Our target is a CdiI immunity protein domain-containing protein from Pseudonocardiaceae.

Target sequence: MNDQITPHEQRTQALRDLVELRIPVRAATSALSRFNWDSEDELVPLTRGDAIRVLRGYLDQTLNTEDIQLWAESLEGRDDVGREPGFADQLTEFLFEVATPELAGPLTPELAQRWIATFSTGSTHK

Starting nanobody, numbered sequentially: QVQLVESGGGLVQAGGSLRLSCAASGITLSIYVNGWYRQAPGKERELVAGIRLRGGITYYADSVKGRFTISRDNAKNTVYLQMNSLKPEDTAVYYCAAKDILKLGTYYWGQGTQVTVSS

Co-folded model of the target and the binder:
């Protein structure tokens, strides 16, 4: 397999690793820290599925609150991270609340369940 | 009305230091993504350093890493750029920016401050 990838491909992979939790949050944010967050293009979408995965990780205690906060803060305000169509406002509000507990209040099991319910509406059924 | 006012630019010899300040009114910087951008003549504006909501996540362009430090004083609603070991290629107009994370694509910009580094 070809091990060489361009800086653009490296950036996209680093974003995907963080957004989709393909590797631990702290490692993903470290790998992403060398790349600019401004972009004319969205490279990776943030989806409701990604948000639900994080929320379930909180509820089943596989992700601690510090990791979830770091995840959200690292994604917030990046031009290269898109939003699932139809859910941009909800996903943006979700990131802000999780990243900024001093303003929005702490994440709780009740809040996490409410967000999961919100993001589960309109699920794709084929 | 939102205002971002940069100060601290000027003429400095290579190897010197400058500290830029960006004082904000009409917004609270700590709930924005803050950045310093620069634009040299004939070049596109580039993000030089960024600081996120908590100040625990920063970004530096490779060309300035190890020489520039971004920081924020939330009590003074001010973001800073400490520029050390300045080089002639750092010559540019420097702009403070605040990116609204709740209204995607919305930026507030200062008027800019000139930094000129002579050899």
């Amino acid at each position: 397999m070809n091990d060489q990838i361009t800086p653009h491909e490296q950036r996209t992979q680093a974003l995907r690793d963080l957004v989709e939790l393909r590797i631990p949050v702290r490692a993903a944010t470290s790998a992403l820290s060398r790349f600019n967050w401004d972009s004319e293009d969205e490279l990776v979408p943030l989806t409701r599925g990604d948000a639900i995965r994080v929320l379930r990780g909180y509820l089943d205690q596989t992700l601690n609150t510090e990791d979830i906060q770091l995840w959200a803060e690292s994604l917030e305000g990046r031009d290269d991270v898109g939003r699932e169509p139809g859910f941009a406002d909800q996903l943006t509000e979700f990131l802000f609340e999780v990243a900024t507990p001093e303003l929005a209040g702490p994440l709780t099991p009740e809040l996490a369940q409410r967000w999961i319910a919100t993001f589960s509406t309109g699920s794709t059924h084929k | 009305q939102v205002q971002l006012v940069e100060s601290g630019g000027g003429l400095v010899q290579a190897g010197g230091s400058l500290r830029l300040s960006c004082a904000a009114s009409g917004i609270t910087l700590s709930i924005y993504v803050n950045g310093w951008y620069r634009q040299a003549p004939g070049k596109e504006r580039e993000l030089v350093a960024g600081i996120r909501l908590r100040g625990g996540i920063t970004y530096y362009a490779d060309s300035v890493k190890g020489r520039f430090t971004i920081s924020r004083d939330n009590a003074k609603n001010t973001v800073y750029l400490q520029m050390n070991s300045l080089k002639p290629e750092d010559t540019a107009v420097y702009y403070c920016a605040a990116k609204d994370i709740l209204k995607l694509g919305t930026y507030y910009w200062g008027q800019g401050t000139q930094v000129t580094v002579s050899s």

Nothing here is measured in a lab: every structure is computed, and every effect is judged from a predicted interface.

## Variant 1

We try L53F and Y59R in the binder's CDR2, with I101R in CDR3, and predicted binding drops. Neither this variant nor the starting design settles into a reliable pose, so contacts cannot tell us why.

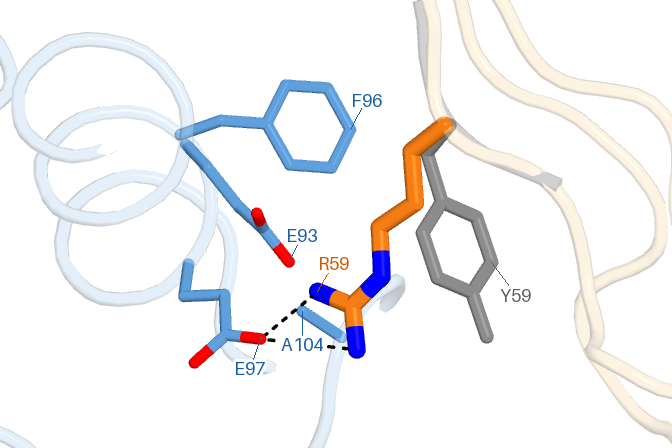
Y59R near target Glu93, Phe96 and Glu97, with the old binder overlaid on the new pose, the old side chain gray, the new one orange and target residues blue. Only one of the repeated predictions is pictured each time, with dashes for its possible hydrogen bonds; the discussion ignores those that don't recur across predictions.

## Variant 2

After I51V in CDR2 and I101K in CDR3, modelled binding is reduced. We have shortened one hydrophobic side chain and put a charge in place of another, and the placement stays uncertain.

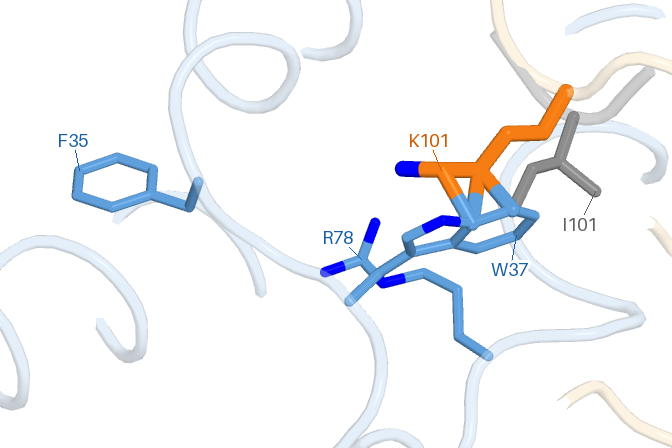
I101K near target Phe35, Trp37 and Arg78, with the old binder overlaid on the new pose.

## Variant 3

Making L53W, I57L and Y59L in CDR2 disfavors predicted binding. This reshuffling of hydrophobic bulk yields no trustworthy interface to inspect.

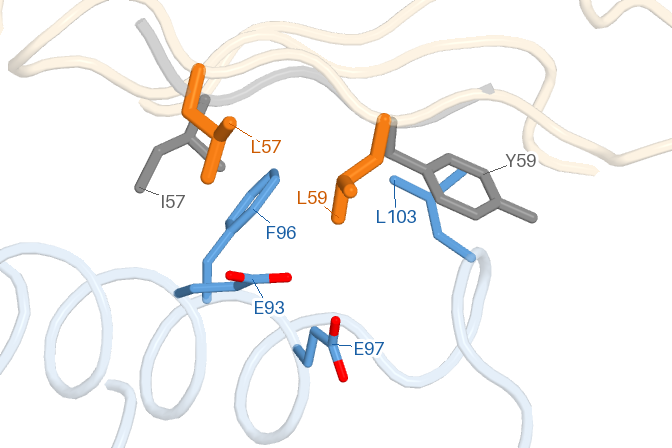
Y59L and I57L near target Glu93, Phe96 and Leu103, with the old binder overlaid on the new pose.

## Variant 4

For I101V, L104G and G105L, predicted affinity goes down. These replacements trim one CDR3 side chain and shift a leucine along the loop, without settling the pose.

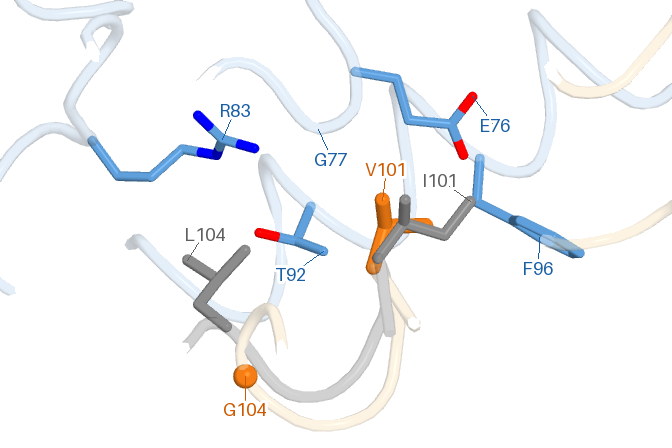
I101V and L104G near target Glu76, Arg83 and Phe96.

## Variant 5

By the model's reckoning, V33A in CDR1 with I51M in CDR2 makes a weaker binder than the starting design. Both positions remain nonpolar, and no dependable contacts explain the loss.

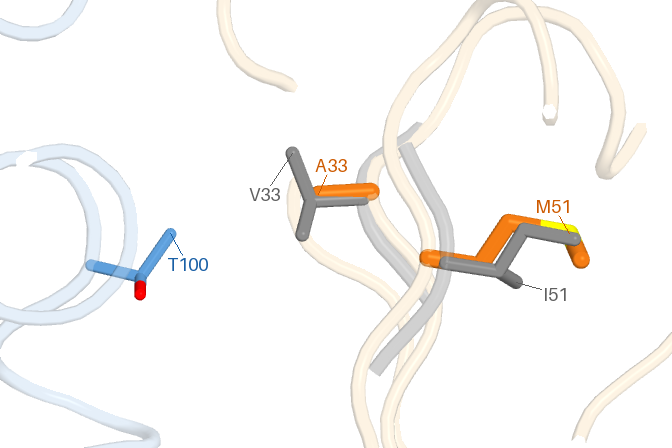
V33A and I51M near target Thr100, with the old binder overlaid on the new pose.

## Variant 6

Next come I31L in CDR1 and L53N in CDR2, and computed binding goes down. With a small polar group at binder position 53, the docking is still unresolved.

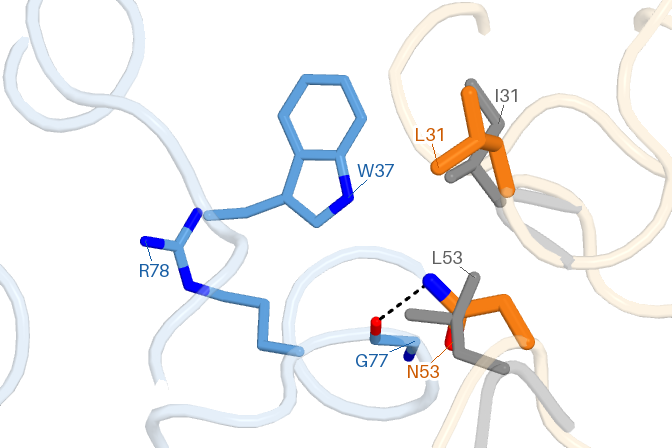
L53N and I31L near target Trp37, Gly77 and Arg78, with the old binder overlaid on the new pose.

## Variant 7

We try I31L, R54N and Y107M, one in each CDR, and predicted binding falls. The binder gives up a positive charge and an aromatic ring, but without a credible pose we cannot say which matters.

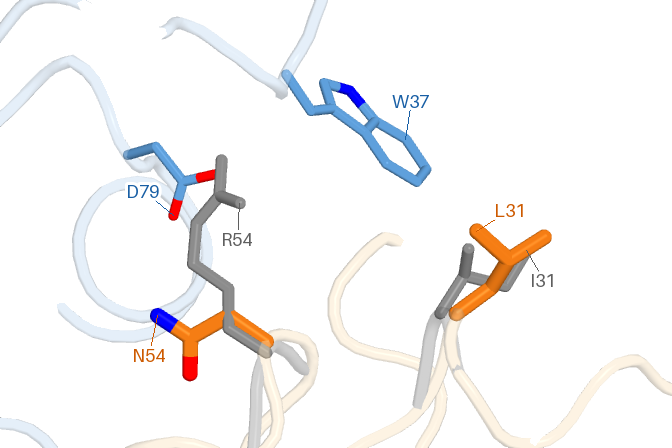
R54N and I31L near target Trp37 and Asp79, with the old binder overlaid on the new pose.

## Variant 8

After R52Y and I57T in CDR2 and I101L in CDR3, modelled binding is reduced. The pose again offers no explanation, and the starting design remains the best design so far.

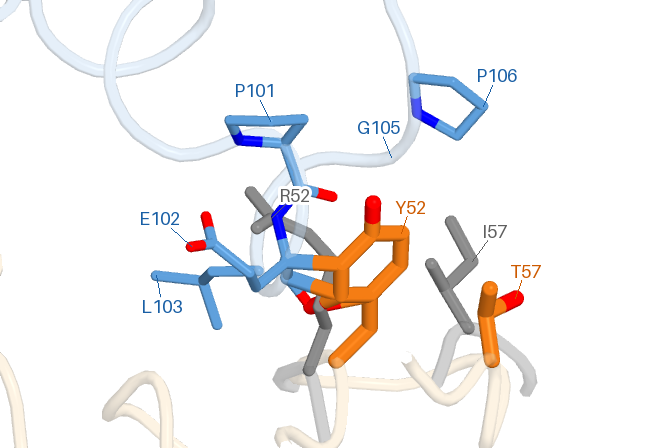
R52Y and I57T near target Pro101, Glu102 and Leu103, with the old binder overlaid on the new pose.

## Variant 9

Combining V33D, L53R and Y107R, one per CDR, strongly favors predicted binding, and we keep all three.

Now we have a pose to read. Binder Arg53 forms a salt bridge with target Glu76, lies against Phe96 and Thr100, and hydrogen bonds to Thr100. Binder Arg107 pairs with target Asp38 and Asp79. Arginine suits this acidic surface, offering a long stem for packing and a positive tip.

Binder Asp33, though, sits near the like charge of target Glu76. The arginines plausibly drive the gain, but the three replacements arrive together.

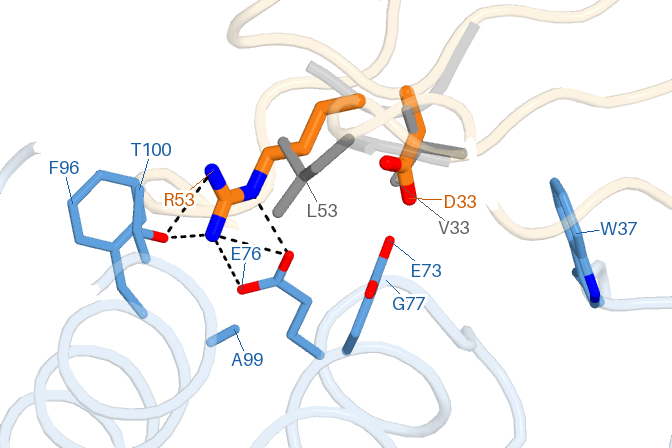
L53R and V33D near target Glu76, Phe96 and Thr100.

## Variant 10

With R52S in CDR2 and K99H in CDR3, predicted affinity goes down sharply, and the pose dissolves.

Binder Arg52 had rested on target Trp37 and Gly77 and bonded to the Ser74 backbone, despite the nearby positive Arg78. Binder Lys99 had reached the target's Gly77 backbone and formed a salt bridge with Asp79. Serine is much shorter and histidine mostly neutral, so lost reach or lost charge could be responsible.

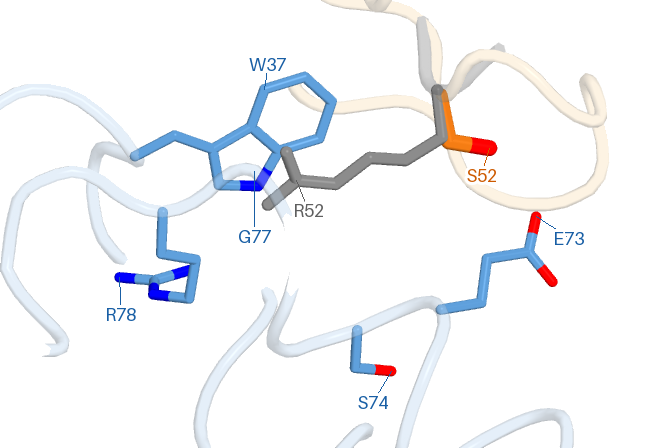
R52S near target Trp37, Ser74 and Arg78, with the variant overlaid on the earlier pose.

## Variant 11

By the model's reckoning, I51V with I101V makes a stronger binder than the best design so far, and both carry forward.

Binder residue 51 only grazes target Trp37, before and after. At binder position 101, valine keeps isoleucine's contact with target Glu76 and gives up Phe96. The contacts do not explain the gain. Both replacements appeared earlier in losing combinations, so their company seems to matter.

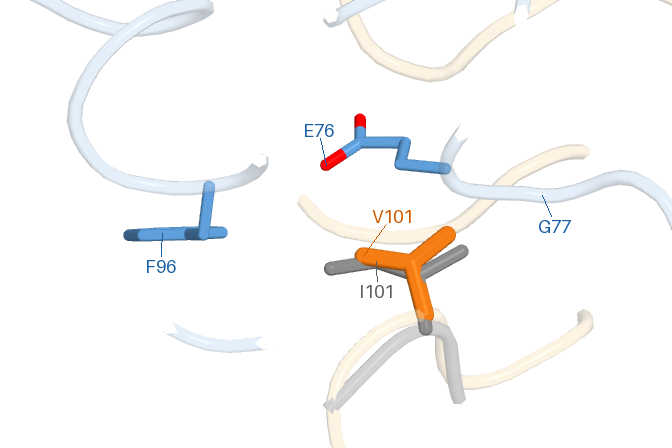
I101V near target Glu76, Gly77 and Phe96.

## Variant 12

Next are G55H and I57S in CDR2, with V101N in CDR3, and computed binding goes down steeply.

No reliable pose survives. In the binder, Gly55 had brushed target Glu73, Ile57 had covered Leu70, Glu73 and Ser74, and Val101 had leaned on Glu76. Polar replacements may forfeit that packing, or histidine may crowd the space glycine left open.

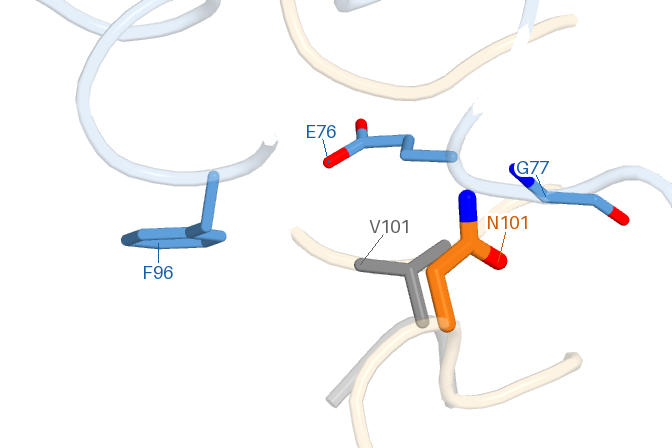
V101N near target Glu76, Gly77 and Phe96, with the variant overlaid on the earlier pose.

## Variant 13

We try G50Q and R52Q in CDR2, with V101T in CDR3, and predicted binding rises. All three stay.

Where binder Gly50 hardly reached target Trp37, glutamine packs against it and hydrogen bonds to its backbone and to Asp38. Binder Gln52 trades arginine's contacts with target Trp37, Ser74 and Gly77 for a hydrogen bond to Glu76, and sheds the like charge beside Arg78. Binder Thr101, shaped like valine, still rests on target Glu76, while binder Ile57 gains contact with Trp37.

Filling a gap and easing repulsion probably help, though we cannot divide the credit.

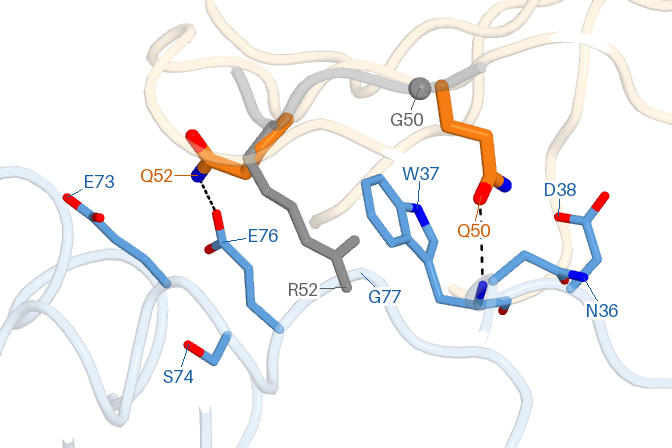
R52Q and G50Q near target Trp37, Asp38 and Glu76.

## Variant 14

After D33S, I57T and T101Y, spanning all three CDRs, modelled binding is greatly reduced, and the pose becomes uncertain.

Removing binder Asp33's charge beside target Glu76 looks sensible. But the binder also loses the isoleucine that lay on target Trp37, Glu73 and Ser74, and puts a large ring where threonine met Glu76. Either could mask a benefit from serine.

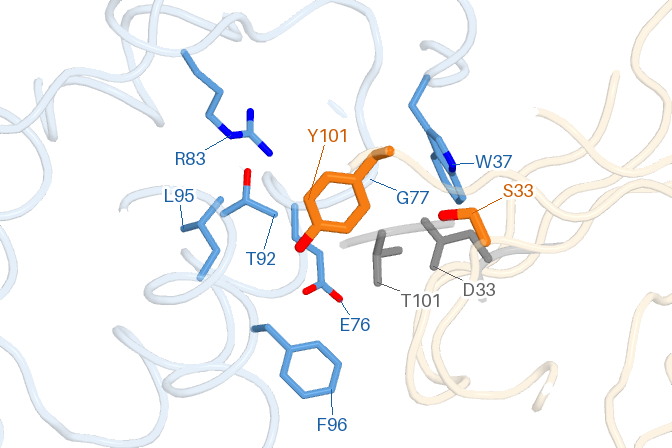
T101Y and D33S near target Trp37, Glu76 and Phe96, with the variant overlaid on the earlier pose.

## Variant 15

Making I57M and Y59N in CDR2 strongly disfavors predicted binding.

Binder residue 57 leaves target Trp37, Glu73 and Ser74 for Ser33. Binder Tyr59 had lain along target Arg34, Phe35 and Asn36; asparagine instead bonds to the backbone of Ser33, Phe35 and Asn36 and touches Asn36 and Trp37.

Elsewhere, binder Gln50 and Gln52 lose their hydrogen bonds to target Asp38 and Glu76. The interface appears to shift, and neither fresh contacts nor the loss of binder Asp33's repulsion seems to compensate.

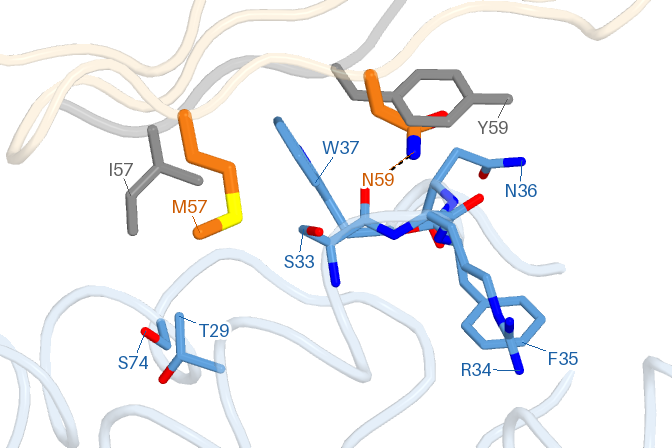
Y59N and I57M near target Ser33, Phe35, Asn36 and Trp37.

## Variant 16

For Q50G and Q52R in CDR2, with R107K in CDR3, predicted affinity goes down a long way.

Binder Gly50 gives up glutamine's hydrogen bonds to target Trp37 and Asp38. Binder Arg52 regains its old packing, but loses the bond to target Glu76 and again faces Arg78. Binder Ile57 slips off target Trp37.

Binder Lys107 pairs with target Asp38 alone, suggesting that arginine's broader tip is better at spanning to Asp79. With two reversions alongside it, lysine's own cost is unknown.

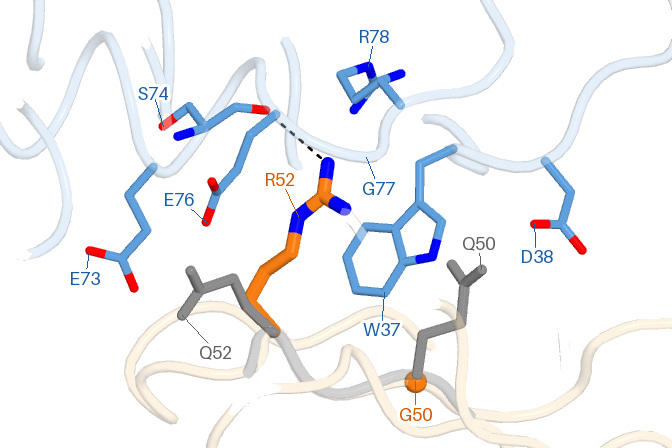
Q52R and Q50G near target Trp37, Asp38, Glu76 and Arg78.

## What the target asks for

The best design overall is variant 13, predicted to bind far better than the start. It carries V33D, G50Q, I51V, R52Q, L53R, I101T and Y107R.

Final sequence: QVQLVESGGGLVQAGGSLRLSCAASGITLSIYDNGWYRQAPGKERELVAQVQRRGGITYYADSVKGRFTISRDNAKNTVYLQMNSLKPEDTAVYYCAAKDTLKLGTRYWGQGTQVTVSS

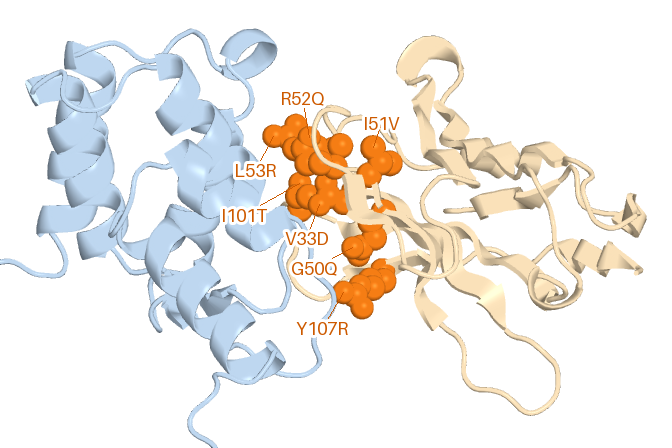
The final complex, with the target pale blue, the binder pale orange and side chains that differ from the start as orange spheres.

The predictions favor long, positive side chains facing the target's acids: binder Arg53 at Glu76, Arg54 at Glu73 and Glu102, Lys99 at Asp79, and Arg107 across Asp38 and Asp79. They also favor neutral hydrogen bonding from glutamines at binder positions 50 and 52, toward target Trp37, Asp38 and Glu76.

For packing, they favor binder Ile57 on target Trp37, Glu73 and Ser74, aromatic Tyr59 along Arg34 to Asn36, and a compact, branched residue at binder position 101 against Glu76. Binder Leu102 and Leu104 add contact with target Phe96 and Arg83, while framework Tyr37 and Leu47 meet target Asp38 and Asn36.

Mostly on the evidence of combined replacements, the predictions argue against swapping out binder Ile57, Tyr59, Lys99 or Arg107, placing a bulky ring at 101, or restoring a positive charge beside target Arg78. Binder Asp33 remains an open question, since it sits by a like charge and is never tested alone.